Tuning a nanobody against a DUF1330 domain-containing protein

How does a binder grip a surface where small nonpolar patches lie among charged side chains and exposed backbone? Covering the oily parts is favorable, but each polar group taken out of water needs a new partner. That is the problem posed by this site, a mix of helix, strand and loop on a DUF1330 domain-containing protein from Pseudomonadota.

Target sequence: MTAYIIVGLTPKDAEKLQQYGARVASTLAKYSGEVLVKGSVEQLHGKFEHKAQVILEFPSREDAYNWYHSEEYQALISTRDLGMDSQFQLIG

Starting nanobody: EVQLVESGGGVVQPGGSLRLSCAASGFIYIFDVLYWYRQAAGIERELIASIFSDGDAHYVDSVKGRFTISRDNSENTMYLQMNSLRAEDTGLYYCAAGNIFNSGSFGDDRVYWGQGTLVTVSS

Modelled complex:
Amino acid sequence: MTAYIIVGLTPKDAEKLQQYGARVASTLAKYSGEVLVKGSVEQLHGKFEHKAQVILEFPSREDAYNWYHSEEYQALISTRDLGMDSQFQLIG
Amino acid sequence: EVQLVESGGGVVQPGGSLRLSCAASGFIYIFDVLYWYRQAAGIERELIASIFSDGDAHYVDSVKGRFTISRDNSENTMYLQMNSLRAEDTGLYYCAAGNIFNSGSFGDDRVYWGQGTLVTVSS
């Protein structure tokens, strides 16, 4: 069953965010993860605390979970958190 | 290609004020976020302020309450109003612009940089 990781983010430091982004793509490949969509948020209704969303698609919930907890991805979190404020949610 | 040019730097006494400008060769409203960075001698360039396309602005603690970032899309210019300047504010001030939300890779987006304008706060 296809699963998704829903990321809400607000950029903080462009240099750190660029460093994170340059490395994150390679961490997805082992788990067959792909960027489904990304963009600035336009609020149609309700509240959302971040400026942008990224939706990642995985073949299974296990692939999504294992990606997020992988050594490769976890090593990027310190740079991620300097570059942006974010929330990550797993669905599916 | 977008080009960014900073101006407004100079020498000022502690407690003084300066207004920096960042002029773009293209439309600045196409960027999701605009930034001001500064670099003191011998240290890594640091983020000091950012402003989003909706006008929402963010500041690091060391400048909060003293600096105000703003943007004027009709003039393709971003500003940094710096008040109550201190010796530790001395450095090269860079503007930057990014569209991190539209890249093909997660979080991998091009950032455009200016060449910097020097601010010296001398006592």
């Amino acid at each position: 069953m296809t699963a998704y990781i829903i990321v809400g983010l607000t950029p903080k430091d462009a240099e750190k965010l660029q460093q994170y982004g340059a490395r994150v793509a390679s961490t997805l490949a082992k788990y067959s993860g792909e960027v489904l969509v990304k963009g600035s948020v336009e609020q149609l209704h309700g509240k959302f605390e971040h400026k942008a969303q990224v939706i990642l698609e995985f073949p299974s919930r296990e692939d999504a979970y294992n990606w997020y907890h992988s050594e490769e991805y976890q090593a990027l979190i310190s740079t991620r958190d300097l570059g942006m404020d974010s929330q990550f949610q797993l669905i599916g | 290609e977008v080009q960014l040019v900073e101006s407004g730097g100079g020498v000022v006494q502690p407690g003084g004020s300066l207004r920096l400008s960042c002029a773009a060769s293209g439309f600045i409203y196409i960027f999701d976020v605009l930034y001001w960075y500064r670099q003191a001698a011998g240290i890594e360039r640091e983020l000091i302020a950012s402003i989003f396309s909706d006008g929402d602005a963010h500041y690091v603690d060391s400048v909060k309450g003293r600096f105000t970032i703003s943007r004027d899309n009709s003039e393709n210019t971003m500003y940094l109003q710096m008040n109550s300047l201190r010796a530790e504010d001395t450095g090269l001030y860079y503007c930057a612009a990014g569209n991190i939300f539209n890249s093909g890779s997660f979080g991998d987006d091009r950032v455009y940089w200016g060449q910097g304008t020097l601010v010296t706060v001398s006592s």

The binder is a 123-residue nanobody whose framework carries the loops CDR1, CDR2 and CDR3. Numbering is sequential along each chain and follows no antibody scheme. Every structure and effect on binding described here is computed rather than measured. Each trial makes one change to the best design so far, called the incumbent.

Trial 1. Problem: What does F101L, which trades a CDR3 ring for a branched chain, do? Solution: The predicted effect is neutral, and the start remains the incumbent. Phe101 rests against the target's Leu9, Pro11, Gly39, Ser40 and Ala52, while leucine only grazes target Lys38. The ring's packing seems to be worth less than its extent suggests.

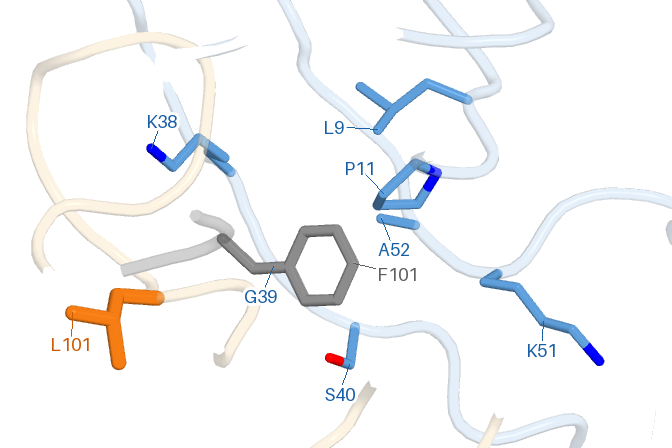
F101L, with the old side chain gray, the new one orange and target residues, including Leu9, Pro11 and Lys38, blue. These views use one predicted model apiece and draw its polar contacts as dashes; the text goes by what most predictions agree on, which may be fewer bonds.

Trial 2. Problem: How does G107Q, which gives a CDR3 glycine a polar side chain, fare? Solution: By the model, binding is about as likely, so glycine stays. Its light touch on target Leu17 and Lys38 disappears, and glutamine finds no lasting partner. The pose shifts, with binder Phe101 leaving target Ser40 for Lys38 and Val54, apparently an even trade.

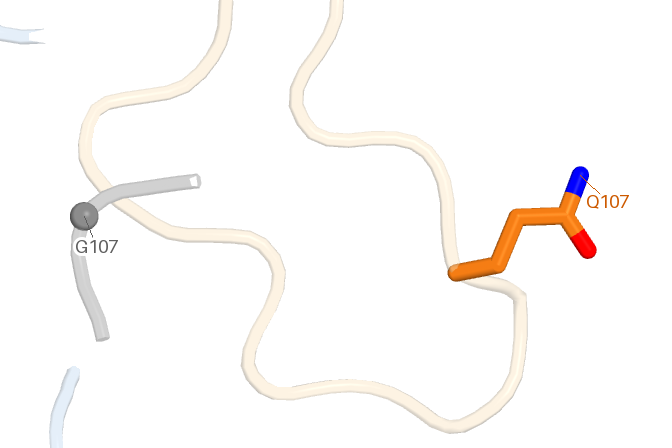
G107Q, with the old binder laid onto the new pose and no target residue near enough to draw.

Trial 3. Problem: What follows when S103E adds a negative charge to CDR3? Solution: Predicted binding hardly moves, and the incumbent stands. Ser103 brushes target Lys38, whereas glutamate makes no consistent contact. Having a lysine nearby does not guarantee a salt bridge.

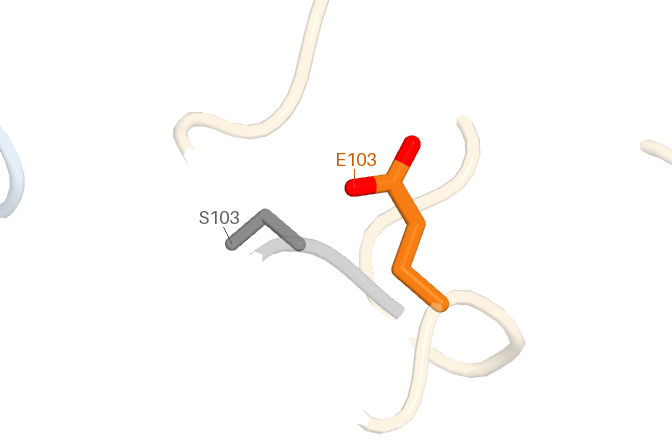
S103E, with the old binder overlaid on the new pose and no target residue within drawing range.

Trial 4. Problem: What happens when F101D replaces the CDR3 ring with a small acid? Solution: The predicted effect is positive, and this variant becomes the incumbent. The ring's contacts with target Leu9, Pro11, Gly39, Ser40 and Ala52 give way to a hydrogen bond from the backbone of Asp101 to target Lys38. The loop may sit better along the target strand, though the contacts do not show why aspartate would encourage that.

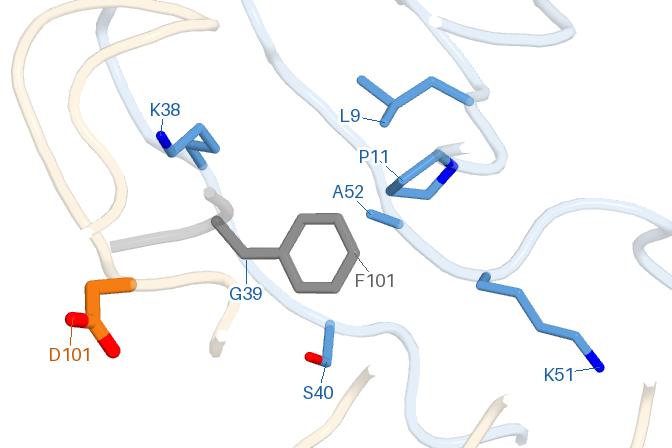
F101D amid target Leu9, Pro11, Lys38, Gly39, Ser40 and Ala52.

Trial 5. Problem: Does I100Y, next door in CDR3, alter the picture? Solution: The design is about equally likely to bind, by the model, and isoleucine is kept. Both side chains lie against target Gly39 and Ala52. The larger tyrosine also reaches target Pro11, with no evident benefit.

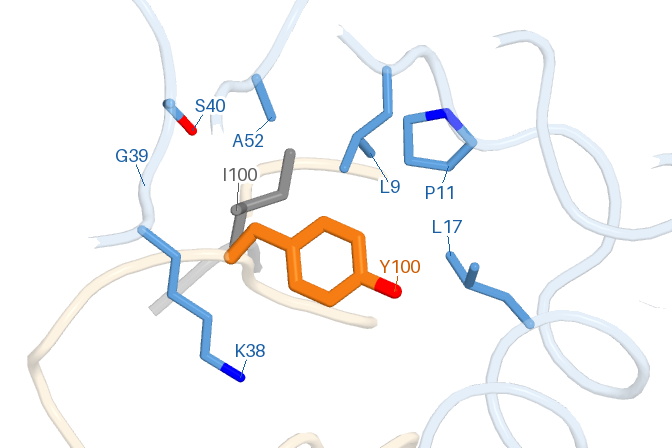
I100Y near target Pro11, Gly39 and Ala52.

Trial 6. Problem: What comes of G104K, which puts a long, positive side chain in CDR3? Solution: The predicted effect is negligible, so the change is dropped. Glycine skims target Val35, and lysine skims Val35 and Leu36. Binder Phe106 gains contact with target Leu56, but position 104 itself stays at the fringe of the interface.

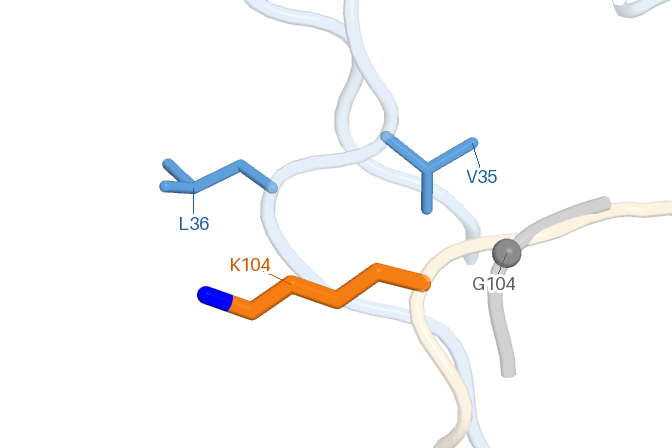
G104K beside target Val35 and Leu36.

Trial 7. Problem: How does F52D, a swap of ring for acid in CDR2, turn out? Solution: By the model, this variant is less likely to bind, and Phe52 stays. The ring covers target Thr10, Pro11 and Lys51, while aspartate forms a salt bridge with Lys51. That charge pair, even with a new contact between binder Val33 and target Pro11, probably cannot repay the lost nonpolar cover.

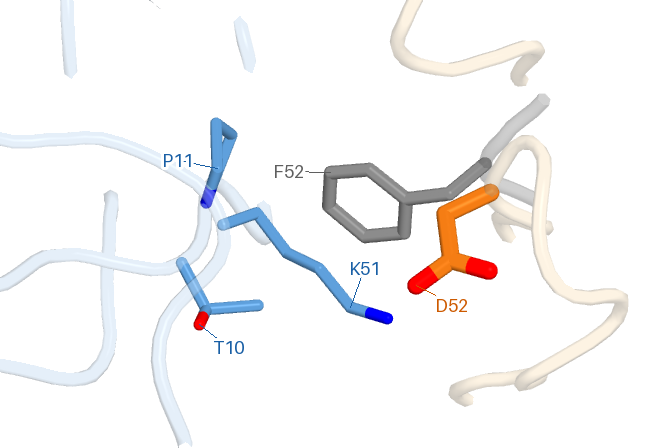
F52D with target Thr10, Pro11 and Lys51.

Trial 8. Problem: What is the effect of S105D in CDR3? Solution: Modelled binding is much the same, leaving the incumbent in place. Serine and aspartate both hydrogen-bond to target Lys38 through their backbone, which plausibly explains why swapping the side chain matters little.

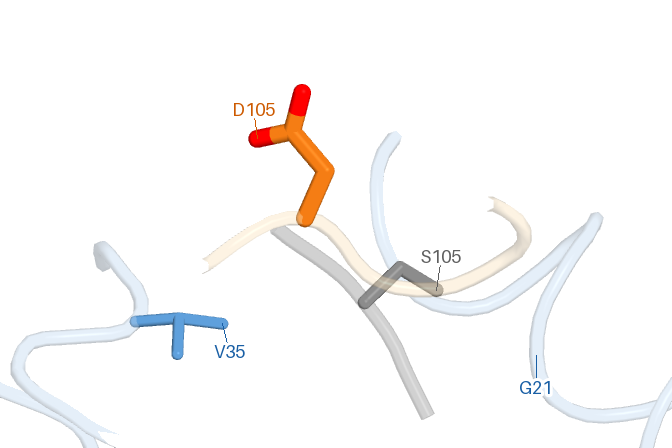
S105D with target Gly21 and Val35.

Trial 9. Problem: Where does H58R, a longer and positively charged side chain in CDR2, lead? Solution: The design is more likely to bind, by the model, and Arg58 joins Asp101 in the incumbent. His58 lightly touches target Lys12, while arginine sits close to target Lys51. Like charges should repel, so the contacts do not explain this gain.

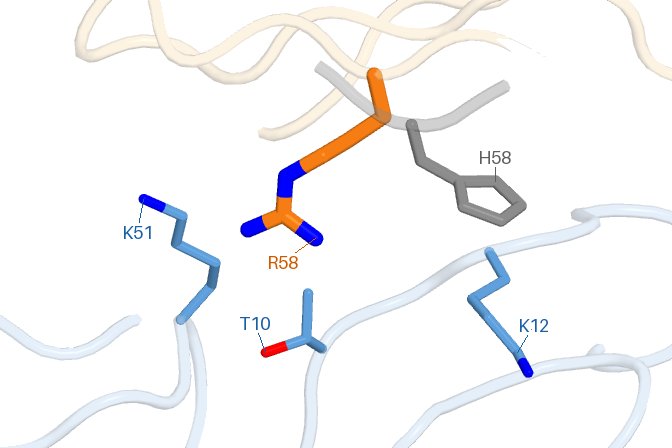
H58R near target Thr10, Lys12 and Lys51.

Trial 10. Problem: What if D54Q turns a CDR2 acid into a neutral amide? Solution: The predicted effect is strongly negative, and Asp54 is retained. Its salt bridge to target Lys51 vanishes, and glutamine holds no stable contact. Binder Phe52, Asp56 and Asn102 also lose interactions with target Pro11, Lys51 and Lys38, respectively. Gains elsewhere, including salt bridges from binder Glu44 and Arg58 to target Lys16 and Asp85, fail to compensate. Asp54 may help hold the wider interface in register.

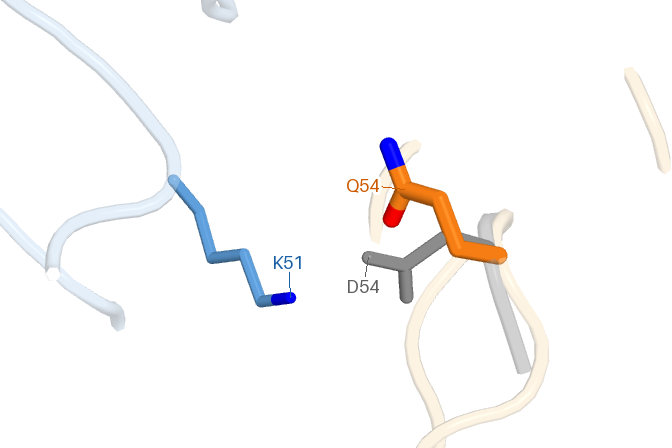
D54Q beside target Lys51.

Trial 11. Problem: How does the design respond to D109L, which makes a CDR3 position nonpolar? Solution: The prediction is essentially level, so aspartate stays. A salt bridge with target Lys38 is exchanged for packing against Ala14 and Leu17 and a backbone hydrogen bond to Gln18. Binder Tyr35 and Ser103 gain hydrogen bonds, while binder Tyr37 lets go of target Glu15. The gains and losses appear to cancel.

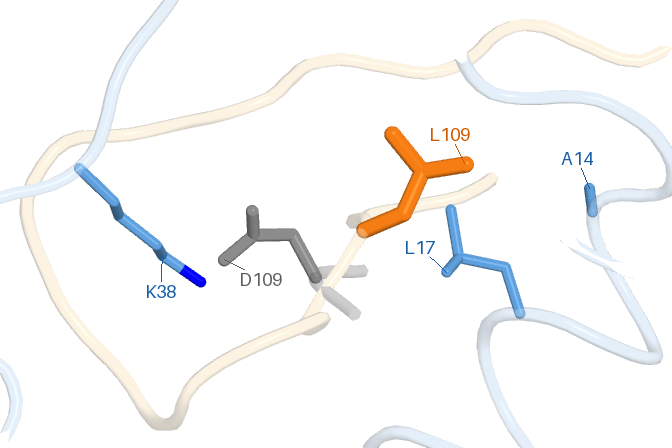
D109L among target Ala14, Leu17 and Lys38.

Trial 12. Problem: What does N102D, from amide to acid in CDR3, bring? Solution: There is no clear predicted effect, and the incumbent continues. Asn102 leans on target Val37 and hydrogen-bonds to the backbone of Lys38. Aspartate, whose side chain cannot donate such a bond, only brushes Lys38. The contacts leave it unclear why this costs so little.

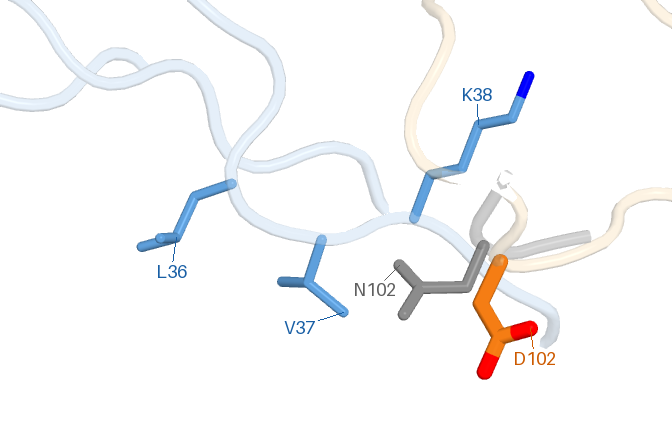
N102D along target Leu36, Val37 and Lys38.

Trial 13. Problem: What results when D108V replaces a CDR3 acid with a small nonpolar residue? Solution: The model finds binding about as likely as before, and Asp108 remains. Contact moves from target Gly21 to Pro11 and Leu17, and binder Asp109 gains a backbone hydrogen bond to target Gln18. Perhaps offsetting this, binder Tyr37 and Asn102 lose hydrogen bonds to the target backbone.

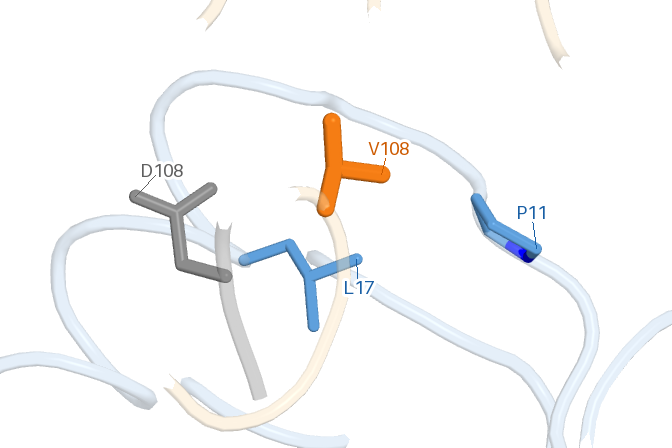
D108V near target Pro11 and Leu17, with the old binder superposed on the new pose.

Trial 14. Problem: How does D32L, from acid to hydrocarbon in CDR1, compare? Solution: Its predicted effect is positive, and Leu32 enters the incumbent. Aspartate hydrogen-bonds to target Ser40, whereas leucine nestles against Pro11 and Lys51, whose ring and long stem offer nonpolar surface. Binder Val33 also meets Pro11, and binder Ile100 reaches target Leu9 and pairs backbones with Ser40. This closer fit seems to outweigh binder Tyr37 losing hold of target Glu15.

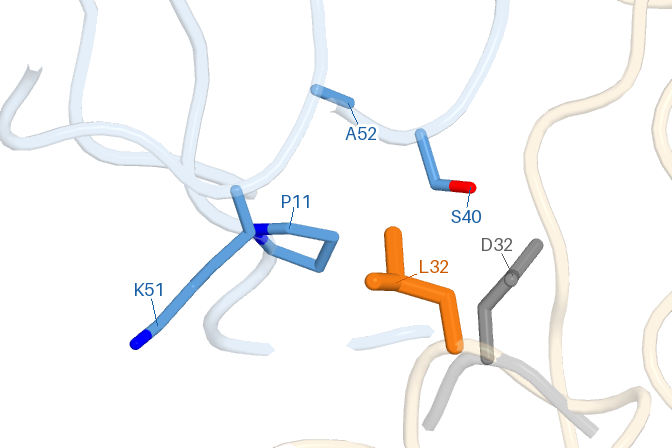
D32L with target Pro11, Ser40, Lys51 and Ala52.

Trial 15. Problem: What happens when N102Y places an aromatic ring in CDR3? Solution: Binding becomes less likely, by the model, so asparagine is kept. Asn102 touches target Val37 and bonds to the Lys38 backbone through both its own backbone and its side chain. Tyrosine simply lies against Lys38, and binder Ile100 and Ser103 lose backbone hydrogen bonds too. Since the compact aspartate is tolerated here, bulk is the likelier cause.

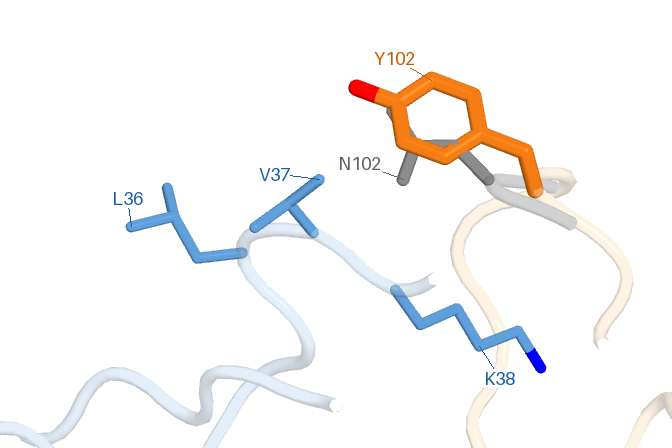
N102Y beside target Leu36, Val37 and Lys38.

Trial 16. Problem: What does L32E, which puts a longer acid at this CDR1 position, do? Solution: The predicted effect is large and negative, and Leu32 stays. Glutamate contacts and hydrogen-bonds to target Ser40, giving up leucine's packing with Pro11 and Lys51. Despite some gains elsewhere, binder Val33 leaves Pro11, and binder Ile100 and Asp101 lose backbone hydrogen bonds. Both acids trail leucine, suggesting that this spot prefers nonpolar cover.

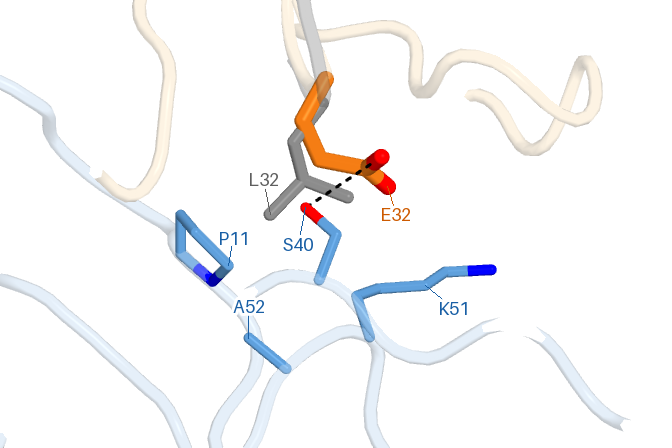
L32E near target Pro11, Ser40 and Lys51.

Trial 17. Problem: How does D101Y, which returns a ring to this CDR3 position, fare? Solution: The predicted effect is neutral, and the incumbent keeps Asp101. Both residues make the backbone hydrogen bond to target Lys38, although with tyrosine binder Ile100 and Ser103 lose backbone bonds of their own. The shared bond, absent with phenylalanine and leucine in the starting background, may matter more than the charge.

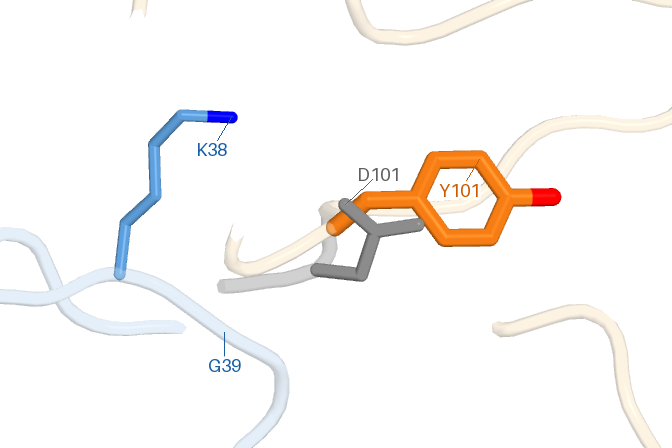
D101Y next to target Lys38 and Gly39.

Trial 18. Problem: What follows from D54M, a flexible nonpolar side chain in CDR2? Solution: By the model, the design is far less likely to bind, and the change is rejected. Methionine cannot make aspartate's salt bridge with target Lys51, and the variant cannot be placed reliably enough to read its contacts. Together with the glutamine result, this points to a need for the negative charge.

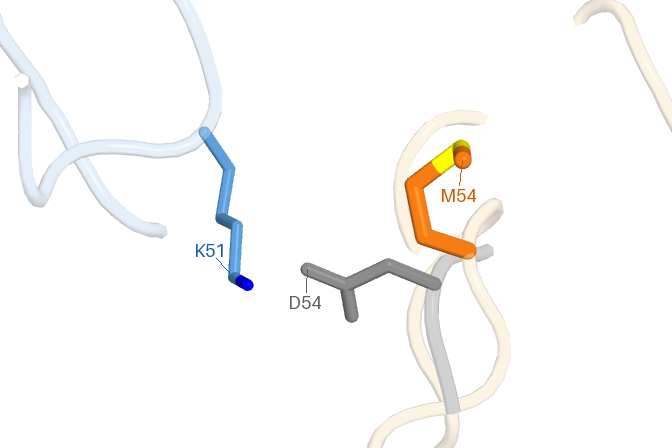
D54M with target Lys51.

The overall best design carries D32L, H58R and F101D. It is predicted to be far more likely to bind than the start, and its interface is modelled with confidence.

Final sequence: EVQLVESGGGVVQPGGSLRLSCAASGFIYIFLVLYWYRQAAGIERELIASIFSDGDARYVDSVKGRFTISRDNSENTMYLQMNSLRAEDTGLYYCAAGNIDNSGSFGDDRVYWGQGTLVTVSS

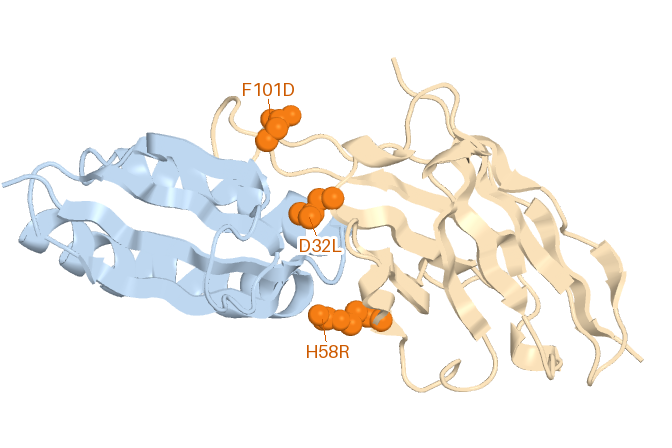
The whole final complex, with the target pale blue, the binder pale orange and the side chains that differ from the start as orange spheres.

What does this target want from a binder? The predictions favor a pairing of charge and nonpolar cover around target Lys51 and Pro11. Binder Asp54 supplies the acid for the lysine, alongside Asp56, while the ring of Phe52 and the hydrocarbon of Leu32 cover both target residues. Arginine is favored over histidine at binder position 58, for reasons the contacts do not reveal.

Along the target strand from Val37 to Ser40, the predictions favor a CDR3 that offers backbone hydrogen bonds from positions 100 to 103. Aspartate or tyrosine serves at 101, and a compact residue suits 102. The changes tried at 100, 103 to 105 and 107 to 109 make little difference. Binder Phe106 lies against a nonpolar patch that includes target Tyr20, Val24 and Val54, and framework residues Tyr37 and Arg45 engage target Asp13 and Glu15, though no trial tests these positions.

The choices to avoid, by the model, are removing the charge at binder position 54, putting an acid at 32 or 52, and crowding 102 with a large ring.